The binder covers a surface of a bacterial phosphotyrosine protein phosphatase I domain-containing protein where a helix bearing leucines, arginines and a tryptophan lies beside a glycine- and proline-containing loop, a strand and a patch of basic residues.

Target sequence: MTRPLRVVFVCAQNKLRSPTAEAVFRTMDGWEVTSAGTNRDAITPVSRDLLEWADVAVCMEKRHRDVLRQQFRGALPDERLVTLGIPDDYEFMDAALVALLERLVPWRLDGVTPRMDA

Starting design, a 73-residue minibinder: QMSFFQMVRMIRALLSQGVSEEEVKAAGKAQFRKFMNEELGDLGEYERRSVLDDLNDSVDEAVDRIARELAAQ

A model of the two together, with the target as the first chain:
Amino acid sequence: MTRPLRVVFVCAQNKLRSPTAEAVFRTMDGWEVTSAGTNRDAITPVSRDLLEWADVAVCMEKRHRDVLRQQFRGALPDERLVTLGIPDDYEFMDAALVALLERLVPWRLDGVTPRMDA
Amino acid sequence: QMSFFQMVRMIRALLSQGVSEEEVKAAGKAQFRKFMNEELGDLGEYERRSVLDDLNDSVDEAVDRIARELAAQ
């Protein structure tokens, strides 16, 4: 029996895309989800502690992943920084955004397992 | 349906067998184009392009990384 997969959804401001992803997957069996933003003025800014808690960071775009890679080296292995390619064109809980997330996220995370605890 | 993770394993296997980086990139991108057409065909053109561009870049990154890892062995 393994513990839940700890997923952090990441965009720039943590207002629209990443909170939508958190809301969509909050009830996913076997996952424990949260969200954060790469900007210093984000609602919840990414921190090293948050990335060390996570098993995977799901970034909306590669520019968000690049921030995590550069600013938080060693917090998550590079293969656990994944991207979706979802542009900044959606309002919170936009139906098109929800549909895209429901399709992409489970597919992208298939095979991803919790990290070994130290 | 091939997962993203399985696609990365395919890339490593093909590169280890001596398949060229260009051919492996083309194969990976073809797999993701198939995924997009089968699973995300009802999205608008801009959204599908954005997702596909991200996947294609991920193929290029994986091939470049794995080729360097194999060369260093």

The structures here are modelled, and every effect on binding is a prediction rather than a measurement. Each trial makes one or more swaps in the best binder so far, called the reference, and is compared with it.

## Trial 1: Val51Met

Following Val51Met, how does the binder compare with the reference?

Result: It is predicted to bind comparably, so the reference stands. In binder helix 3, valine rests against target Leu100 and Leu104. Methionine keeps Leu104 and trades Leu100 for a backbone hydrogen bond with target Gly85, while binder Asp54 loses its salt bridge to target Lys62. The gains and losses may cancel.

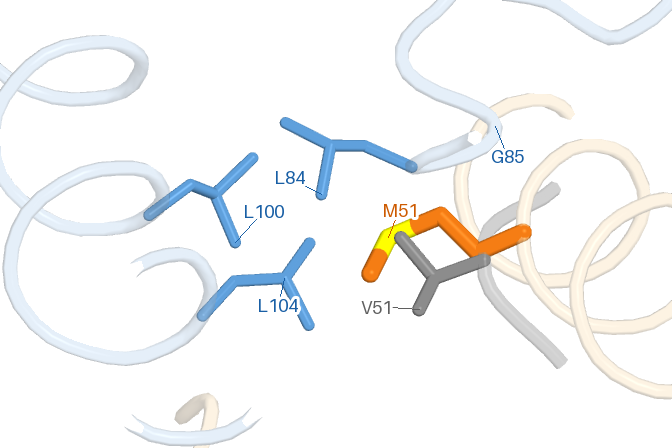
Val51Met near target Gly85, Leu100 and Leu104, with the old side chain gray, the new one orange and target residues blue. These views use one predicted model apiece and draw its polar contacts as dashes; the text counts only contacts that most of the models share.

## Trial 2: Ser3Thr

What verdict would you give Ser3Thr?

Result: Neutral; predicted binding is flat, and serine stays. In the binder's opening loop, either side chain lies against target Asp110. Both are small and carry a hydroxyl, which probably makes them interchangeable here.

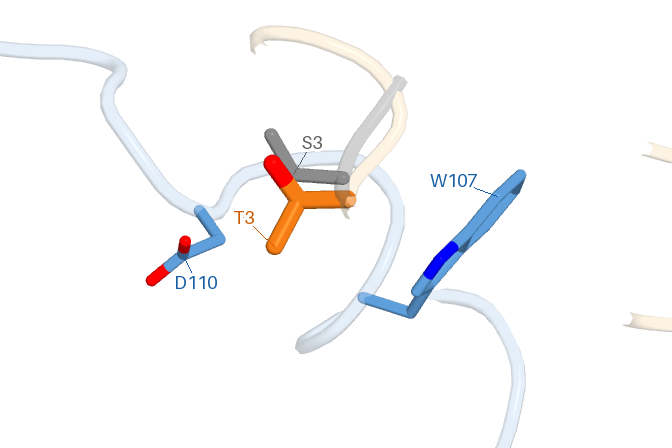
Ser3Thr with target Trp107 and Asp110.

## Trial 3: Glu61Trp

Up, down or flat: where does binding go after Glu61Trp?

Result: Down, by prediction, so the swap is dropped. The helix 3 glutamate forms a salt bridge with target Arg65. Tryptophan touches target Arg65 and Asp78 but has no charge to offer, suggesting that this basic patch prefers an acid to extra bulk.

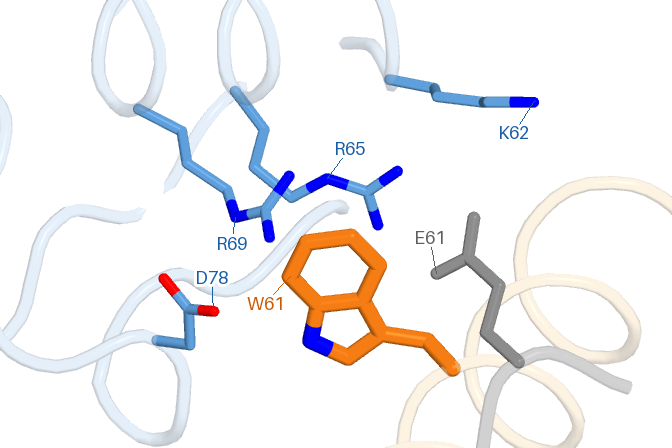
Glu61Trp with target Lys62, Arg65, Arg69 and Asp78.

## Trial 4: Phe5Gly and Tyr46His

Is binding worse or better with Phe5Gly and Tyr46His together?

Result: Better in the model, and this variant becomes the reference. Position 5, in helix 1, only grazes target Asp110 before and after. In helix 3, histidine keeps tyrosine's contact with target Pro87 and adds a hydrogen bond to target Asp89. Binder Ser3 and Phe4 also gain hydrogen bonds to the target. Neither swap is tested alone, so the credit cannot be assigned.

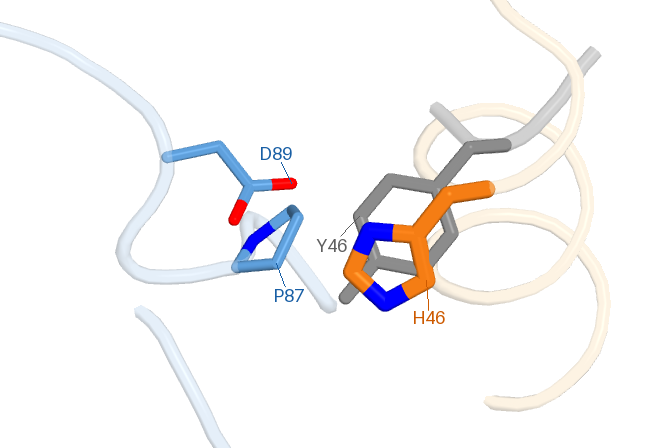
Tyr46His with target Pro87 and Asp89.

## Trial 5: Ser50Val

Ser50Val would impair recognition of the target. True?

Result: True; predicted recognition is severely impaired, and serine stays. From helix 3, serine hydrogen-bonds to the backbone of target Gly85 and sits against target Pro87. Valine merely skims Gly85, and binder His46 and Glu47 lose touch with Pro87 too. A small hydroxyl side chain seems to seat this helix against the target loop.

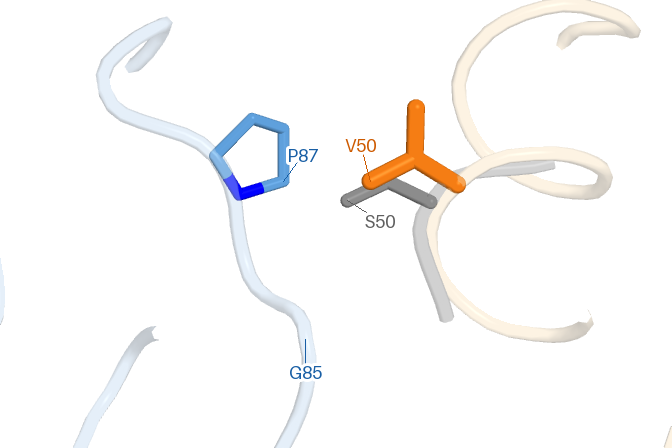
Ser50Val with target Gly85 and Pro87.

## Trial 6: Glu39Asp

Does the Glu39Asp variant still hold onto the target as well as before?

Result: No, it is expected to hold on less well, and is set aside. Either acid, placed in helix 2, forms a salt bridge with target Arg103. Aspartate has a shorter reach, but the contacts do not explain the decline.

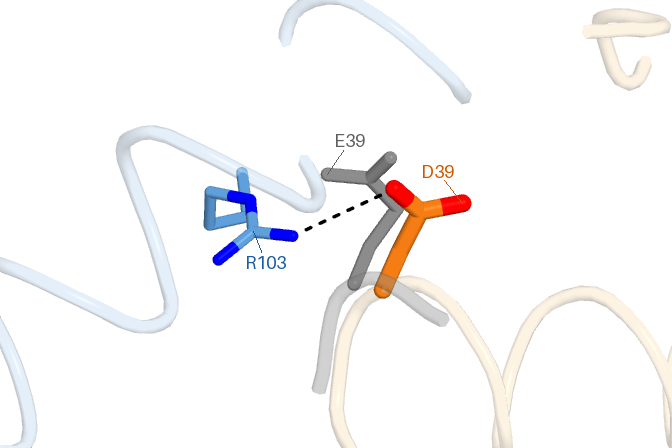
Glu39Asp with target Arg103.

## Trial 7: Ser3Ile and Ser58Tyr

Following Ser3Ile and Ser58Tyr, how does the binder compare with the reference?

Result: It is predicted to bind far worse, and neither swap is kept. Loop residue 3 gives up its hydrogen bond to target Asp110 and leans on target Trp107 instead. In helix 3, residue 58 loses its hydrogen bond to target Arg108. The backbone bonds linking binder Met2 and Phe4 with Trp107 also vanish. Either swap, or both, could be responsible.

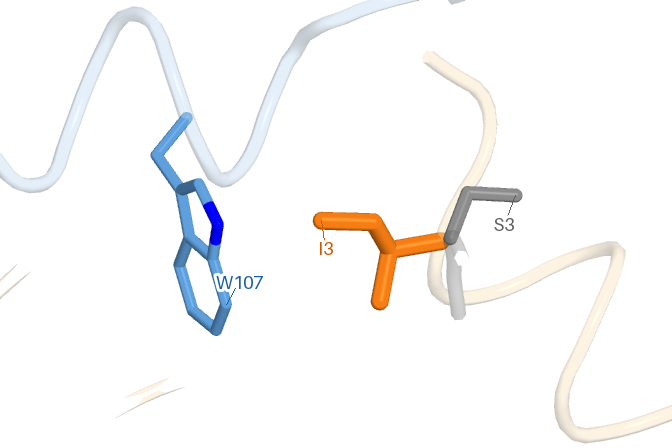
Ser3Ile with target Trp107, the old binder laid onto the new pose.

## Trial 8: Ser58Arg

What verdict would you give Ser58Arg?

Result: Unfavourable; computed binding goes down, so the reference stands. Serine's hydrogen bond to target Arg108 is replaced by one from arginine to target Thr83, but the new positive charge sits close to target Arg65. Repulsion may contribute, and the tyrosine variant is consistent with a broader dislike of large residues here.

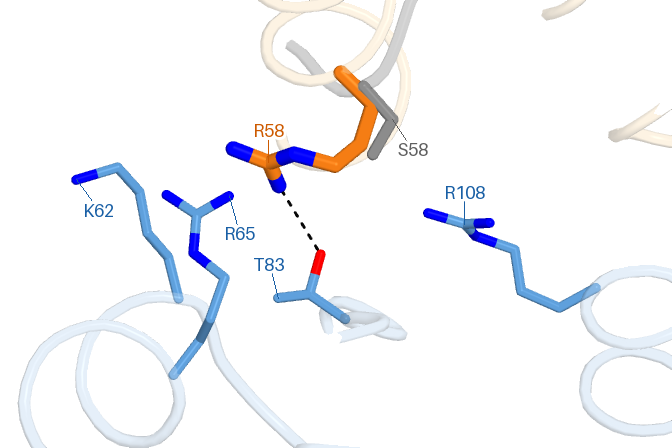
Ser58Arg with target Lys62, Arg65, Thr83 and Arg108.

## Trial 9: Val51Asn

Up, down or flat: binding after Val51Asn?

Result: Down in the model, and valine stays. In this reference, valine lightly brushes target Leu84, Gly85 and Leu104. Asparagine hydrogen-bonds to the backbone of the first two, while binder Leu40 and His46 lose packing contacts. Since methionine is tolerated, the likely problem is a polar amide in greasy surroundings, where new bonds may not repay the cost of shedding water.

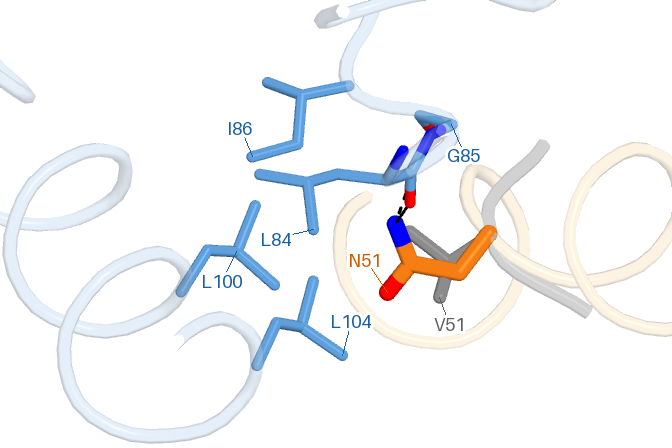
Val51Asn with target Leu84, Gly85, Leu100 and Leu104.

## Trial 10: Phe35Pro and Glu61Lys

Is binding worse or better with Phe35Pro and Glu61Lys?

Result: Worse, as predicted, and both are dropped. Proline removes the phenylalanine's contact with target Trp107 and may distort binder helix 2. Lysine replaces the salt bridge to target Arg65 with a positive charge near both Arg65 and target Lys62. Each change is plausibly harmful, but this trial cannot separate them.

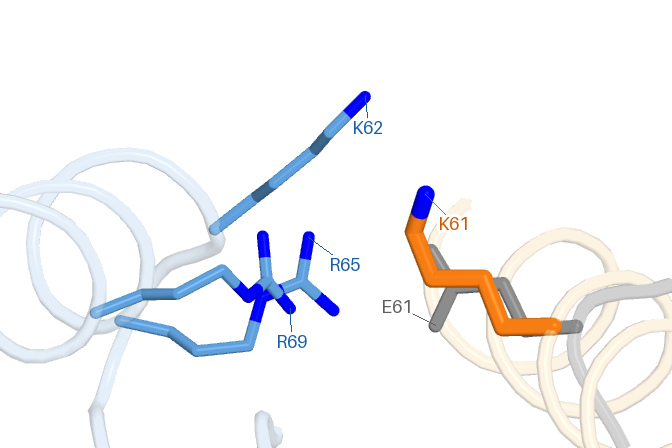
Glu61Lys with target Lys62, Arg65 and Arg69.

## Trial 11: Arg48Phe

Arg48Phe would impair recognition of the target. True?

Result: Not true; recognition is predicted to improve, making this the new reference. Neither residue at this helix 3 position keeps a stable contact with the target. Elsewhere, binder Asp42 takes over from Glu39 in the salt bridge to target Arg103, and binder Val51 settles against target Leu104. The benefit is presumably indirect, and its cause is unclear.

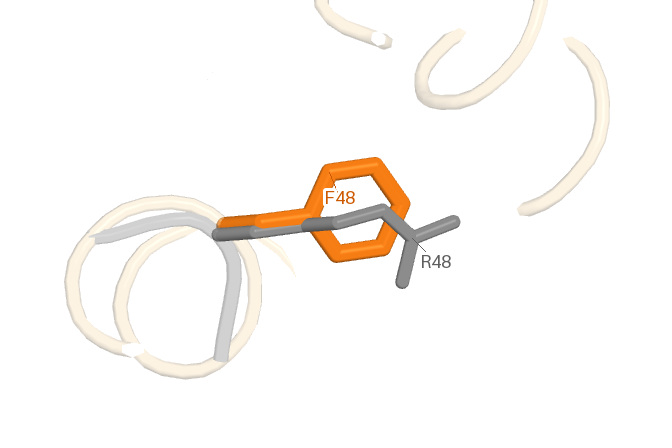
Arg48Phe, with no target residue close enough to be drawn.

## Trial 12: Phe35Met and Val51Tyr

Does the variant with Phe35Met and Val51Tyr hold onto the target as well as before?

Result: No, its predicted hold is far weaker, and the reference stands. Binder Phe35 and Val51 normally meet target Trp107 and Leu104, respectively. The variant cannot be placed reliably on the target, so its contacts are unknown. Crowding by the tyrosine ring is one possibility.

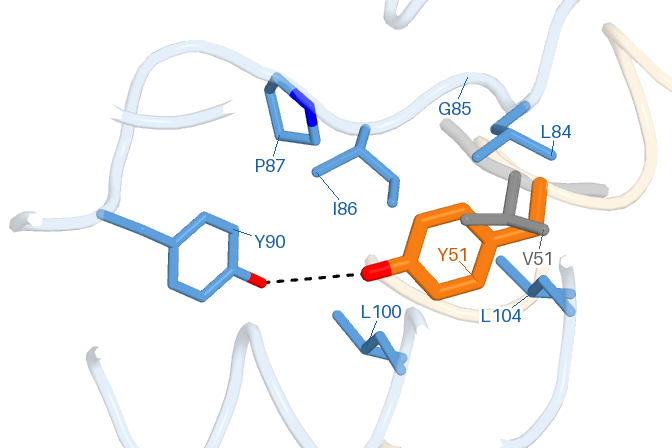
Val51Tyr with target Leu84, Gly85, Pro87, Leu100 and Leu104.

## Trial 13: Phe35Met

Following Phe35Met alone, how does the binder compare with the reference?

Result: It is predicted to bind worse, so phenylalanine stays. Methionine still reaches target Trp107, but a flexible chain probably matches the flat indole less well than an aromatic ring does. The decline is smaller than in trial 12, implying that Val51Tyr adds harm there.

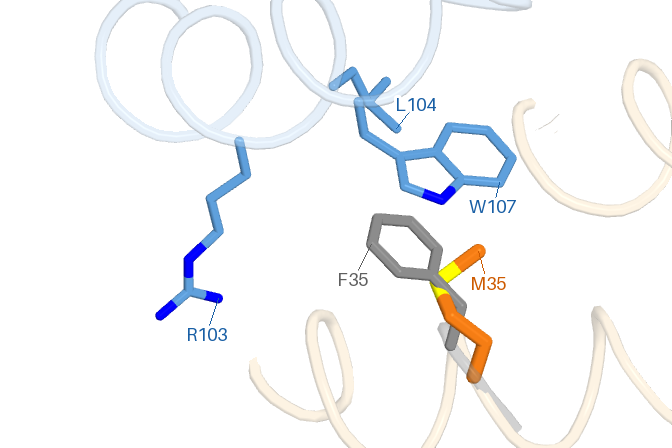
Phe35Met with target Arg103, Leu104 and Trp107.

## Trial 14: Glu39Ala and Leu55Tyr

What verdict would you give Glu39Ala with Leu55Tyr?

Result: Unfavourable; modelled binding goes down, and neither is kept. With alanine, the backbone hydrogen bond between position 39 and target Arg103 disappears, as does binder Asp42's salt bridge to that arginine. In helix 3, tyrosine contacts target Trp107 as leucine does. The looser grip on Arg103 may matter, though the larger ring could also be at fault.

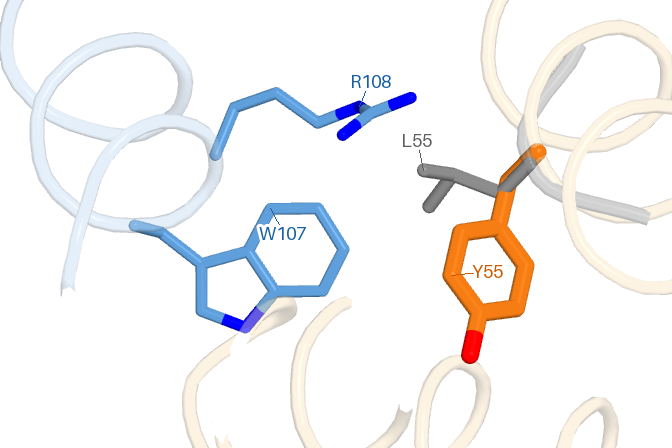
Leu55Tyr with target Trp107 and Arg108.

## Trial 15: Phe32Val

Up, down or flat: binding after Phe32Val?

Result: Up, by prediction, and the swap joins the reference. The helix 2 phenylalanine touches target Trp107, whereas valine makes no lasting target contact. Binder Phe4 regains its backbone bond with Trp107, binder Phe35 reaches target Leu104, and the salt bridge to target Lys62 passes from binder Asp54 to Asp57. Less bulk may let the neighbours fit more closely.

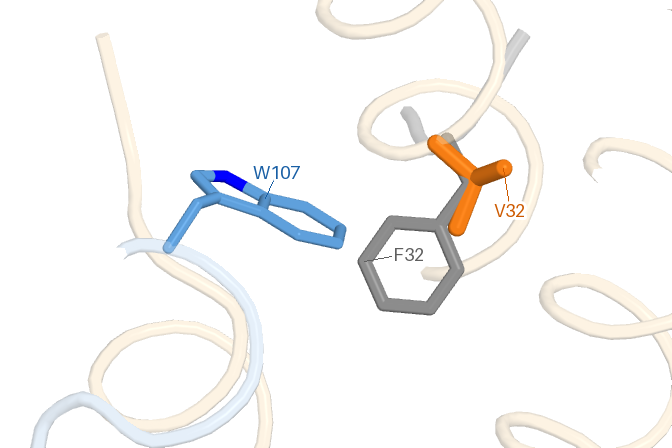
Phe32Val with target Trp107.

## Trial 16: Gln1Met and Asp54Met

Is binding worse or better with Gln1Met and Asp54Met?

Result: Neither; computed binding is about the same, so the reference stands. At the binder's tip, methionine grazes target Trp107, where glutamine has no regular partner. In helix 3, Met54 loses aspartate's hydrogen bonds to target Thr83 and Gly85, but still covers that stretch and touches target Lys62. Packing may compensate for the missing bonds.

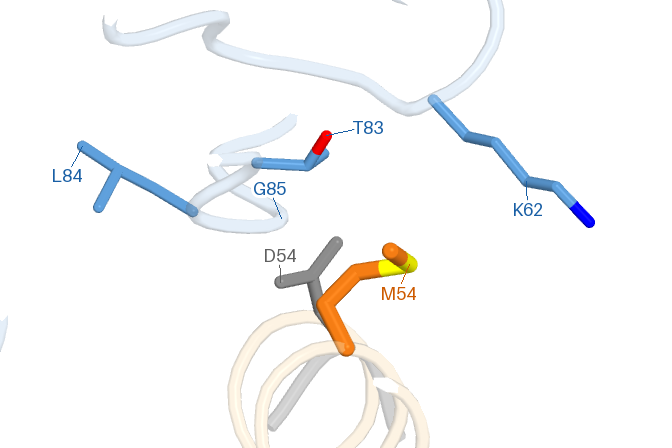
Asp54Met with target Lys62, Thr83, Leu84 and Gly85.

## Trial 17: Ser3Asn

Ser3Asn would impair recognition of the target. True?

Result: Not true; predicted recognition stays steady, and serine is retained. Asparagine preserves the hydrogen bond to target Asp110 and adds contact with target Trp107. Alongside threonine, this suggests that the loop accepts several small polar residues.

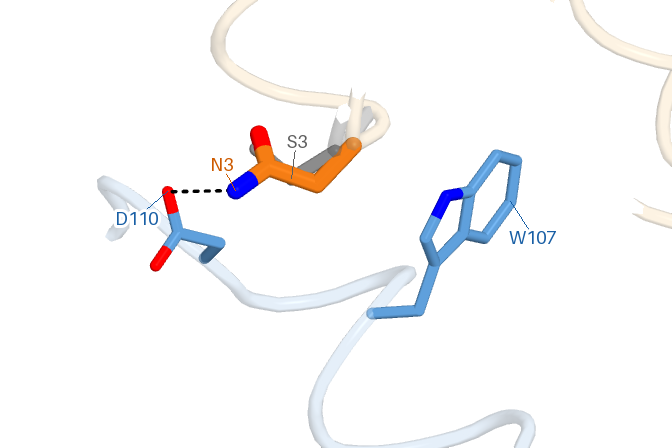
Ser3Asn with target Trp107 and Asp110.

## Trial 18: Phe4Trp and Glu22Asp

Does the variant with Phe4Trp and Glu22Asp hold onto the target as well as before?

Result: Yes, about as well in the model, which leaves the reference unchanged. In helix 1, tryptophan reproduces phenylalanine's packing against target Trp107 and Arg108 and its backbone bond with Trp107, so either ring appears to serve. Position 22, in helix 2, stays out of the interface.

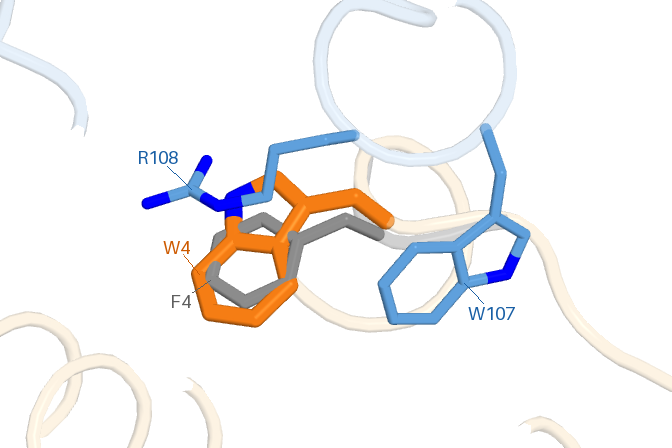
Phe4Trp with target Trp107 and Arg108.

## The overall best design

Which design leads the series? The variant from trial 15, carrying Phe5Gly, Phe32Val, Tyr46His and Arg48Phe, has a confidently modelled interface and is predicted to bind far better than the start.

Final sequence: QMSFGQMVRMIRALLSQGVSEEEVKAAGKAQVRKFMNEELGDLGEHEFRSVLDDLNDSVDEAVDRIARELAAQ

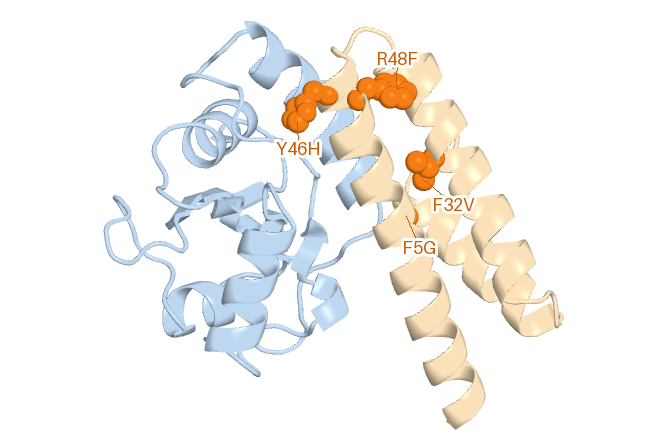
The whole final complex, with the target pale blue, the binder pale orange and side chains that differ from the start as orange spheres.

## What this target wants

What do the predictions favour? They favour a hydrophobic core over target Leu100, Leu104 and Trp107, built from aromatic rings at binder positions 4 and 35, leucines at 40, 43 and 55, and a moderately sized nonpolar residue at 51. More contact is not always preferred: valine beats phenylalanine at 32, and phenylalanine beats arginine at 48, though neither winner steadily touches the target.

Around that core, they favour binder Ser50 against the backbone of target Gly85, a small polar residue at 3 facing target Asp110, and serine at 58 near target Arg108. Binder Glu39 and Asp42 engage target Arg103, while binder Asp57 and Glu61 pair with target Lys62 and Arg65. Binder His46 and Gly5 are supported only as a pair, and position 54 appears to accept aspartate or methionine.

The predictions argue against valine at binder position 50, asparagine or tyrosine at 51, losing the ring at 35, shortening the glutamate at 39, and placing bulky or positive side chains at 58 or 61.